Student: Which surface of the target, snaclec echicetin subunit alpha from the viper Echis carinatus sochureki, does this small three-helix binder cover? These are the two starting sequences.
Target: DQDCLSGWSFYEGHCYQLFRLKTWDEAEKYCNQWDGGHLVSIESNAKAEFVAQLISRKLPKSAIEDRVWIGLRDRSKREQCGHLWTDNSFVHYEHVVPPTKCFVLERQTEFRKWIAVNCEFKFPFVCKAKIPR
Starting binder: LPFEDLSLKEKYRVFRRRKRLLERALKKAGASAEKRDFIVMYFIQYYHPLIVDDEEGQYLSPEEEEELEEEEAEEEEEEEQ

The two are predicted to dock like this:
């Protein structure tokens, strides 16, 4: 069924569109306005190709934003303790406060590799939504 | 003239030139690739809202993109001399 909203692209029963200039959380909330709306997920090589092509068509080479949010974030504020100091003690105290990481695609990798970045940056993003009724 | 008064094409030209110069300076200063990428990312975030100031974005037309690329290629050749 090909009845996506104007400007949206169809792929395997869903509709996709690129939007601009929001933090990861703002982008996810923006995508939520549509039925079943979320930042895009990439579950297969075929879908990765579709998403890369979509971004390439909609994000010109001159665009100053080379990175595009996808619907993946590392929600661990402190990763499960699995690191050891060189003396084999576990790392329980962290003076470093790494932010939760969110993932982008970027032109340098033809929009194929998932790169972790600070979630507070503003990037274009791709929403996934159900076909409107 | 102030940056905000420039045309869209000129804003892109200025931004891209400044970005290129920043990247060269960081590399010449010996910053690691990771550190250079981090610093450049903040540079981009500073200019983002100054150039694209609404949610719909303002992108160059394909013709403007081609013109700018040609002009920049000539500019870069001069910089290397």
């Amino acid at each position: 069924d090909q009845d996506c909203l104007s400007g949206w692209s169809f792929y395997e029963g869903h509709c996709y569109q690129l939007f601009r200039l929001k933090t990861w959380d703002e982008a996810e909330k923006y995508c939520n306005q549509w039925d079943g709306g979320h930042l895009v997920s990439i579950e297969s090589n075929a879908k990765a190709e579709f998403v890369a092509q979509l971004i390439s068509r909609k994000l010109p080479k001159s665009a100053i934003e080379d990175r595009v949010w996808i619907g993946l974030r590392d929600r661990s504020k402190r990763e499960q303790c699995g690191h050891l100091w060189t003396d084999n003690s576990f790392v329980h105290y962290e003076h470093v406060v790494p932010p939760t990481k969110c993932f982008v695609l970027e032109r340098q990798t033809e929009f194929r590799k998932w790169i972790a970045v600070n979630c507070e940056f503003k990037f274009p993003f791709v929403c996934k939504a159900k076909i409107p009724r | 003239l102030p940056f905000e008064d420039l045309s869209l094409k000129e804003k892109y030209r200025v931004f891209r030139r400044r970005k290129r110069l920043l990247e060269r300076a960081l590399k010449k200063a010996g910053a690691s690739a990771e550190k250079r990428d981090f610093i450049v990312m903040y540079f981009i975030q500073y200019y983002h809202p100054l150039i694209v100031d609404d949610e719909e974005g303002q992108y160059l037309s394909p013709e403007e993109e081609e013109e700018l690329e040609e002009e920049e290629a000539e500019e870069e050749e001069e910089e290397e001399q």

Tutor: It covers a patch built mostly of loops. One side offers the target's Leu21, Ala63 and Ile64, which are greasy, next to Pro60, Lys61 and Ser62. The other side offers Phe121 and Phe123. Charge is scattered between and around them: Arg20, Lys61, Arg67 and Lys122 are positive, and Glu65 is negative. The binder's first helix sets Tyr12 and Phe15 against Ile64. Its second helix runs across the middle, from Asp37, paired with the target's Arg67, to Ile51. The loop after it places Tyr59 near Arg20, and the third helix brings Glu65 to Ser62. Both partners have a Glu65, so we must always say whose we mean. Everything here about structure and binding is calculated by models, and none of it has been observed in an experiment.

Student: Let's start near the end of the second helix, with glutamate in place of Val52. What does that do?

Tutor: The substituted design comes out ahead in the prediction and becomes the running best. Val52 only grazes the target's Leu21 and Ile64. Glu52 lies against Ala63 and Ile64, and its side chain hydrogen-bonds to the backbone of Ile64. The modelled salt bridge between the binder's Asp37 and the target's Arg67 disappears, yet the overall verdict still improves. A likely reason is that the longer, polar side chain can satisfy exposed backbone that valine cannot.

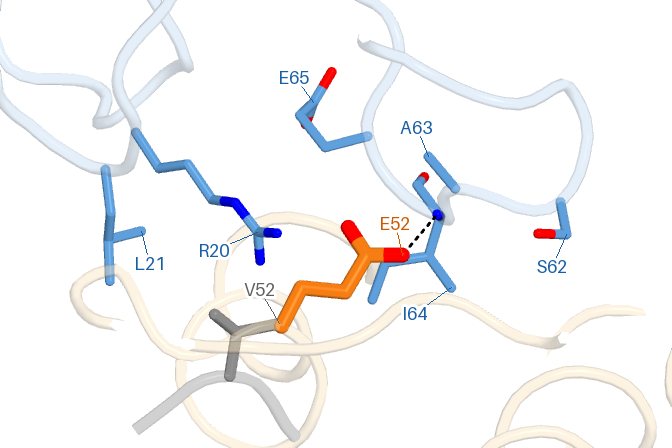
Glutamate in place of Val52, with the old side chain in gray, the new one in orange, and the target's Arg20, Leu21, Ser62, Ala63, Ile64 and Glu65 in blue. Only one of the repeated predictions is pictured each time, with dashes for its possible hydrogen bonds; a bond that most other predictions lack is treated as absent in the text.

Student: Next come two substitutions in the middle of that helix: glutamine in place of Met41 and glutamine in place of His48. How does the pair do?

Tutor: Predicted binding is stronger, and the pair is carried forward. Met41 packs against the target's Arg67 and Phe121. Gln41 hydrogen-bonds to the target's Glu65 and Arg67 while resting on Phe121 and Phe123. Gln48 keeps His48's contacts with Leu21 and Ile64 but gives up the one with Glu65. The salt bridge from Asp37 to Arg67 also returns. Perhaps glutamine suits position 41 because it can serve charged and aromatic neighbours together, but the two substitutions arrive as a pair, so neither can be credited alone.

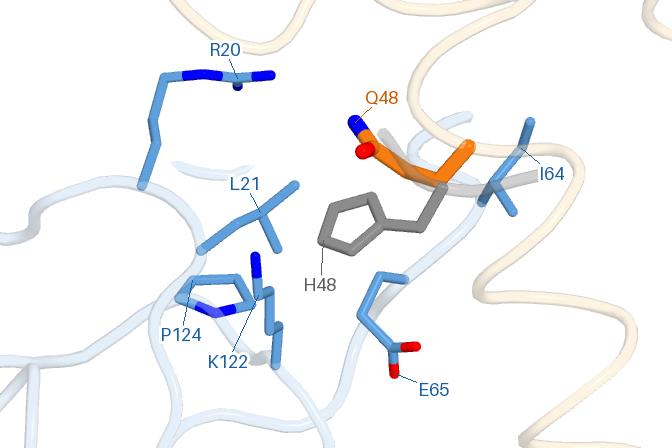
Glutamine in place of His48, one of the round's two substitutions, with the target's Arg20, Leu21, Ile64, Glu65, Lys122 and Pro124.

Student: On the third helix, take aspartate in place of Glu65 and phenylalanine in place of Glu69. In the running best, Glu65 packs on the target's Ser62 and Glu69 forms a salt bridge with its Lys61. What happens?

Tutor: The new version is less likely to bind, by the model, so the running best stays. That is surprising at first sight. Asp65 hydrogen-bonds to Ser62 and to the backbone of Lys61 and Ser62, and Phe69 packs on both residues. On the other side of the ledger, the salt bridge to Lys61 is gone, Gln41 loses its hydrogen bond to Arg67, and Glu52 no longer packs on Ala63. The contacts don't settle which change matters.

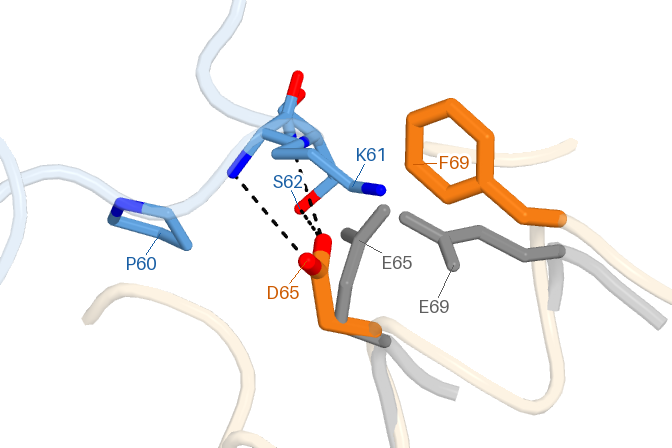
Aspartate in place of Glu65 and phenylalanine in place of Glu69, with the old binder laid onto the new pose and the target's Pro60, Lys61 and Ser62.

Student: What about position 69 by itself, with arginine in place of Glu69?

Tutor: It makes essentially no difference to predicted affinity, and the running best is kept. Arg69 does no more than graze Lys61, so the salt bridge is lost and two positive charges sit in the same area. Since the prediction hardly moves, that salt bridge probably contributes little, perhaps because it lies at the rim. It also becomes a weak explanation for the previous result.

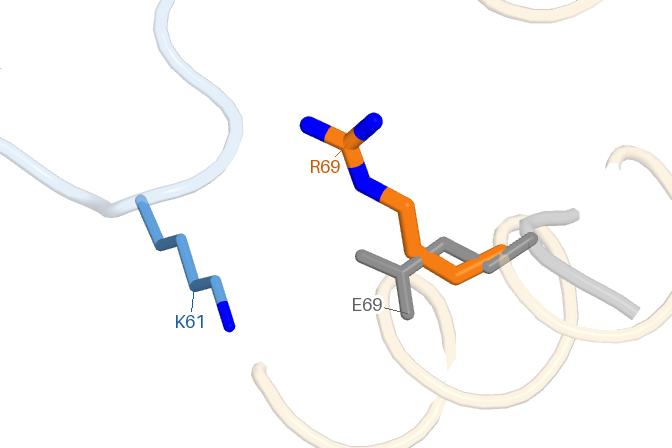
Arginine in place of Glu69, with the target's Lys61.

Student: Back to the second helix, then: arginine in place of Gln41?

Tutor: This one is expected to hurt binding, and it is set aside. Gln41 hydrogen-bonds to the target's Glu65 and Arg67 and touches both Phe121 and Phe123. Arg41 still packs on Arg67 and Phe121, but the hydrogen bonds and the contact with Phe123 are gone. The probable problem is charge: a positive side chain now sits close to the target's positive Arg67.

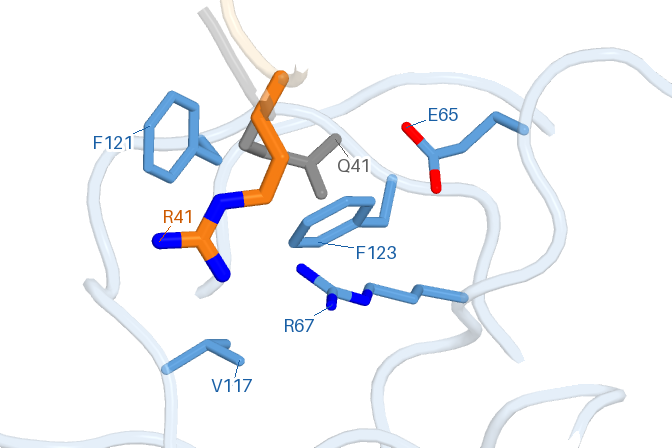
Arginine in place of Gln41, with the target's Glu65, Arg67, Val117, Phe121 and Phe123.

Student: The neighbouring positions face the target's Phe121 and Lys122. Suppose we put histidine in place of Tyr42 and arginine in place of Gln45.

Tutor: Predicted affinity falls a long way, and the running best stands. Tyr42 packs on Phe121, and Gln45's side chain hydrogen-bonds to the backbone of Lys122. Neither replacement holds any lasting contact with the target. Phe38 loses its packing on Phe121 as well. Losing that whole edge at once is a reasonable explanation, though the pair can't tell us which substitution does more of the damage.

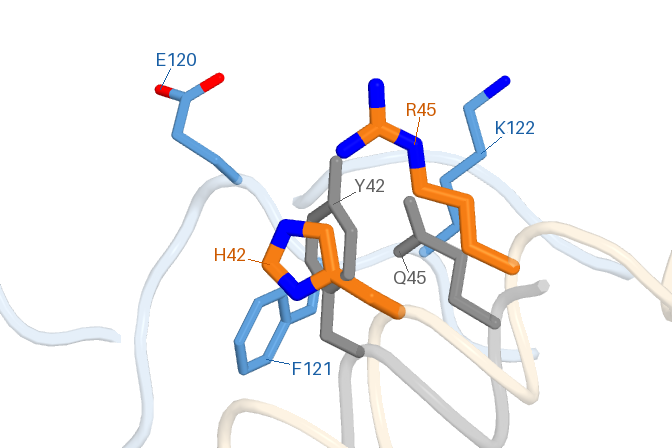
Histidine in place of Tyr42 and arginine in place of Gln45, with the target's Glu120, Phe121 and Lys122.

Student: Now a pair on two different helices: isoleucine in place of Phe15, which faces Ile64, and tyrosine in place of Phe38, which faces Phe121.

Tutor: The pair comes out behind in the prediction and is not kept. Ile15 still packs on the target's Ile64, while Tyr38 loses touch with Phe121. Ile15 is smaller than phenylalanine and may cover less of Ile64, but with both positions changed, that remains a guess.

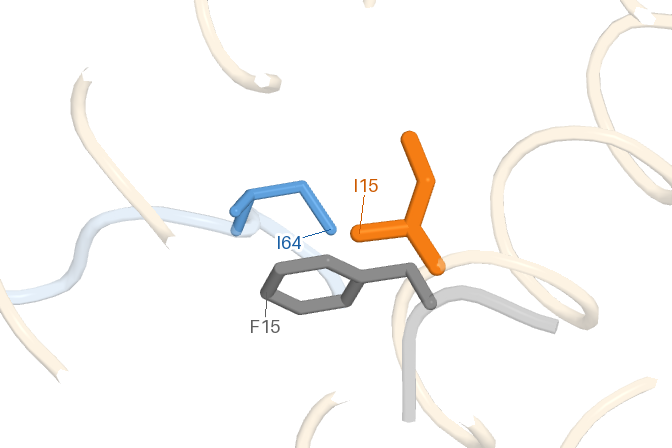
Isoleucine in place of Phe15, one of the round's two substitutions, with the target's Ile64.

Student: Position 15 comes up again, this time with valine in place of Phe15 and serine in place of Arg16, its neighbour on the first helix.

Tutor: By the model, this design is much less likely to bind, and the running best is unchanged. Val15 just skims Ile64, where Phe15 packs firmly. Ser16 drops the faint contact Arg16 has with Ser62. The binder's Glu65 picks up hydrogen bonds to Ser62, but they don't rescue the prediction. Valine is smaller still, so the result fits the idea that this spot needs bulk, with the caveat that Arg16 changes too.

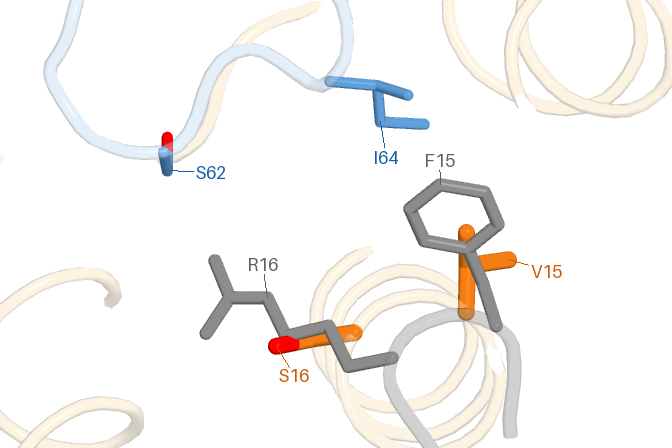
Valine in place of Phe15 and serine in place of Arg16, with the target's Ser62 and Ile64.

Student: Leu60 sits in the loop before the third helix, where its backbone hydrogen-bonds to the target's Ser62 and its side chain packs there. What if we put tyrosine in place of Leu60, along with aspartate in place of Glu69?

Tutor: Predicted binding is weaker, and neither substitution is adopted. Tyr60 keeps both of those contacts with Ser62. Asp69, shorter than glutamate, no longer reaches Lys61, but arginine at 69 also gives up that salt bridge at no real cost. Elsewhere, Tyr12 stops packing on Ser62, and Glu52 on Ala63. The larger side chain at 60 may be awkward to fit, though the contacts give no direct proof.

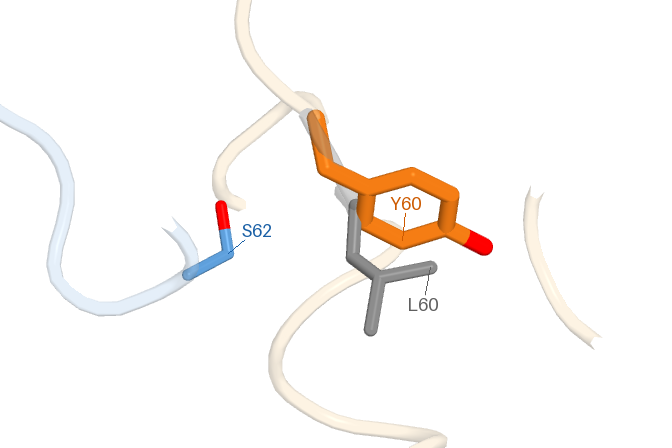
Tyrosine in place of Leu60, one of the round's two substitutions, with the target's Ser62.

Student: Let's return to the third helix with a single substitution, leucine in place of Glu65.

Tutor: This design is more likely to bind, by the model, and it becomes the running best. Glu65 packs on the target's Ser62, and Leu65 packs on both Lys61 and Ser62. No other contact shifts noticeably, so the comparison is unusually clean. A greasy side chain probably gains by lying against this stretch, even beside a lysine that might seem to call for a negative partner.

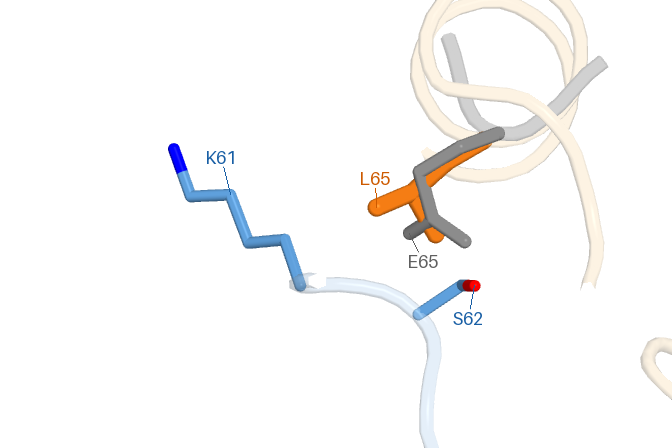
Leucine in place of Glu65, with the target's Lys61 and Ser62.

Student: Glu52 is now part of the running best. What if its charge is reversed, with arginine in place of Glu52?

Tutor: That is expected to hurt badly, so Glu52 stays. Arg52 forms a salt bridge with the target's Glu65, but it sits close to the positive Arg20 and gives up the hydrogen bond to the backbone of Ile64. Gln41 is disturbed too, exchanging its hydrogen bonds with Glu65 and Arg67 for one with Asp66. Repulsion from Arg20 probably outweighs the new salt bridge.

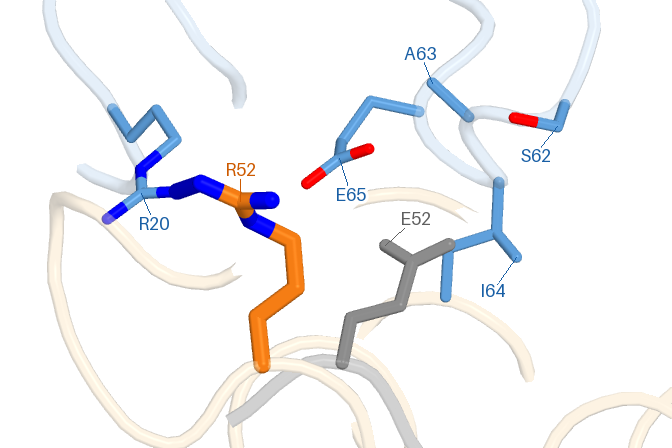
Arginine in place of Glu52, with the target's Arg20, Ser62, Ala63, Ile64 and Glu65.

Student: And a greasy choice there, leucine in place of Glu52, together with leucine in place of Tyr59 in the following loop?

Tutor: The prediction drops sharply again, and the running best holds. Leu52 packs on Ile64 and the target's Glu65 but can't make Glu52's hydrogen bond to the backbone of Ile64. Leu59 still rests on Pro60 and Ala63, as Tyr59 does. The missing polar group at 52 is a plausible cause, but Tyr59 changes in the same round and may share the blame.

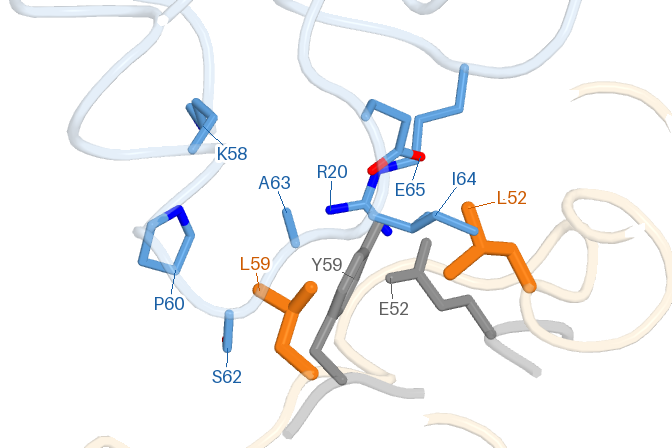
Leucine in place of Glu52 and leucine in place of Tyr59, with the target's Arg20, Lys58, Pro60, Ser62, Ala63, Ile64 and Glu65.

Student: Can we look at position 60 without a partner, using phenylalanine in place of Leu60?

Tutor: Yes, and predicted affinity is far lower, so Leu60 remains. Locally nothing looks wrong: the backbone hydrogen bond to Ser62 survives, and Phe60 packs on Ser62. The losses are farther away. Gln41 drops its hydrogen bonds to the target's Glu65 and Arg67, Ile44 stops packing on that Glu65, and Glu52 ends up near its like charge. The bulkier ring may push the binder into a poorer position, which would also fit the tyrosine result.

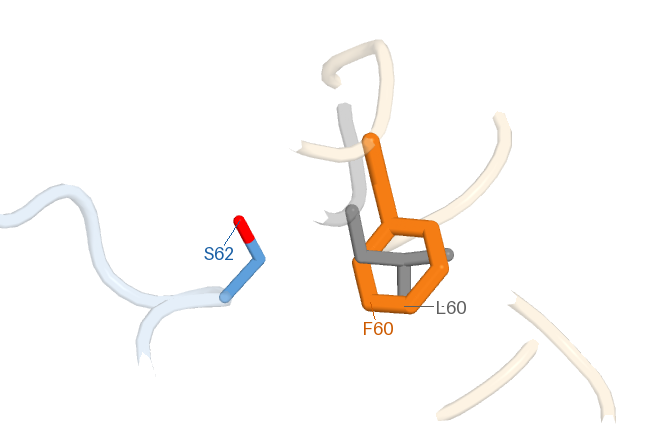
Phenylalanine in place of Leu60, with the old binder laid onto the new pose and the target's Ser62.

Student: Next, asparagine in place of Gln41 and glutamine in place of Leu65. Both are modest changes in size.

Tutor: Modest or not, the pair falls behind the running best and is dropped. Asn41 keeps the hydrogen bond to the target's Glu65 and gains one to the backbone of Lys122, but it loses Arg67 and Phe123. Gln65 holds on to Ser62 without Lys61. Asparagine's shorter reach and glutamine's greater polarity could each contribute, and this round can't separate them.

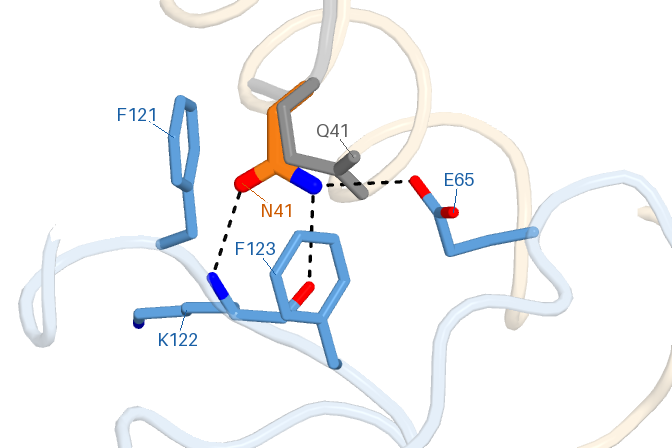
Asparagine in place of Gln41, one of the round's two substitutions, with the old binder laid onto the new pose and the target's Glu65, Phe121, Lys122 and Phe123.

Student: What about glutamine in place of Leu1, at the very start of the chain, and glutamate in place of Phe38, which packs on Phe121?

Tutor: Predicted binding is practically level, and the running best stays as it is. Position 1 has no lasting contact with either residue. Glu38 only brushes Phe121, so the packing by Phe38 is mostly lost without a visible penalty. That suggests an aromatic at 38 is not essential, and it makes position 38 a less likely culprit in the earlier round with tyrosine there.

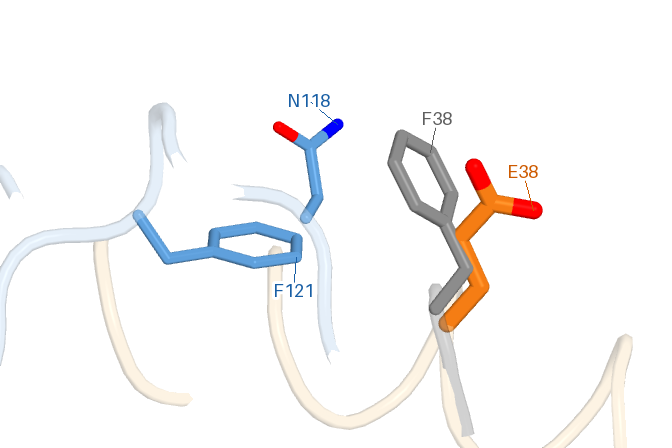
Glutamate in place of Phe38, one of the round's two substitutions, with the target's Asn118 and Phe121.

Student: Then methionine in place of Glu56, in the loop near Arg20, and glycine in place of Leu65?

Tutor: This pair is less likely to bind, by the model, and the running best is retained. Met56 has the same slight contact with Arg20 as Glu56. Gly65 has no side chain to lay on Lys61 and Ser62, so Leu65's packing vanishes. That loss is the simplest explanation, although the charge removed at 56 can't be excluded.

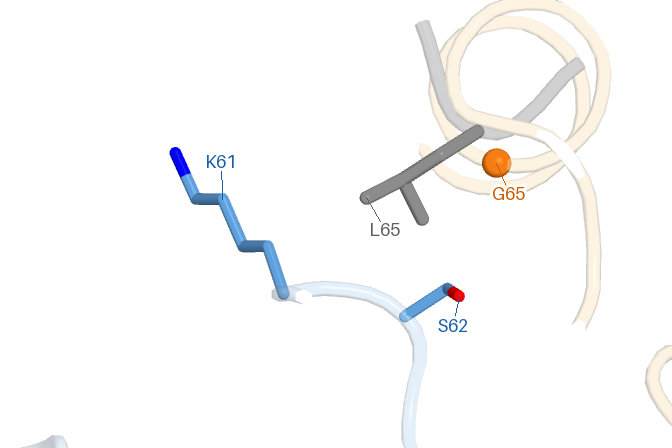
Glycine in place of Leu65, one of the round's two substitutions, with the target's Lys61 and Ser62.

Student: One more pair on the second helix: lysine in place of Tyr42, which packs on Phe121, and serine in place of Ile44, which packs on the target's Glu65.

Tutor: The pair is expected to help, and it becomes the running best. Lys42 still packs on Phe121, unlike histidine at the same position. Ser44 barely meets Ile64 and Glu65, so a contact is lost there. Around it, though, Gln48 now packs on Glu65, Ile51 on Ile64 and Leu60 on Ser62. The smaller serine may let its neighbours settle closer, but the benefit can't be assigned to either substitution.

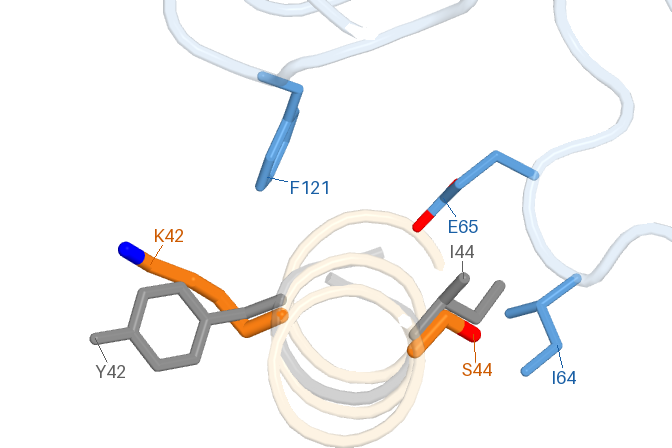
Lysine in place of Tyr42 and serine in place of Ile44, with the target's Ile64, Glu65 and Phe121.

Student: So where does the design end up?

Tutor: The overall best is this last running best, and its predicted binding is far stronger than the starting design's. It carries Gln41, Lys42, Ser44, Gln48, Glu52 and Leu65.
Best design: LPFEDLSLKEKYRVFRRRKRLLERALKKAGASAEKRDFIVQKFSQYYQPLIEDDEEGQYLSPEELEELEEEEAEEEEEEEQ

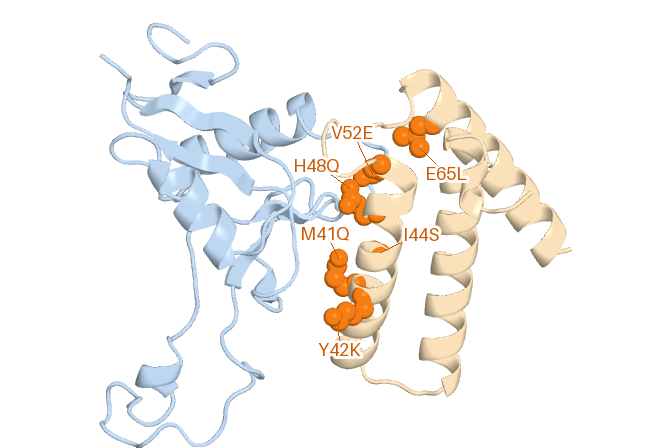
The whole complex, with the target in pale blue, the binder in pale orange, and the side chains that differ from the start shown as orange spheres.

Student: What does this target want from a binder, then?

Tutor: The predictions favor a second helix that mixes polar reach with greasy contact. Position 52 is the clearest case: glutamate, bonded to the backbone of Ile64, is preferred to valine and to arginine, and leucine fares badly in a pair. At 41, glutamine suits the mixed setting of Glu65, Arg67 and the two phenylalanines. Arginine alone is worse there, and asparagine is worse in a pair. Along the Phe121 edge, lysine or tyrosine at 42 keeps contact, and Gln45 looks worth keeping, though it is tested only alongside histidine at 42.

For the stretch from Lys61 to Ile64, the predictions favor leucine at 65, which beats glutamate in a clean comparison. They also favor a large phenylalanine at 15, with less certainty, because both smaller replacements come with partners. Leu60 is best left alone, since phenylalanine there is costly and tyrosine does poorly in a pair.

What should a designer avoid? Above all, positive charge facing Arg20 or Arg67, and extra bulk at 60. Positions 38 and 69 seem more forgiving, as each tolerates a drastic change. Tyr12, Asp37 and Ile51 also touch the target in the best model, but they are never varied, so their importance remains open.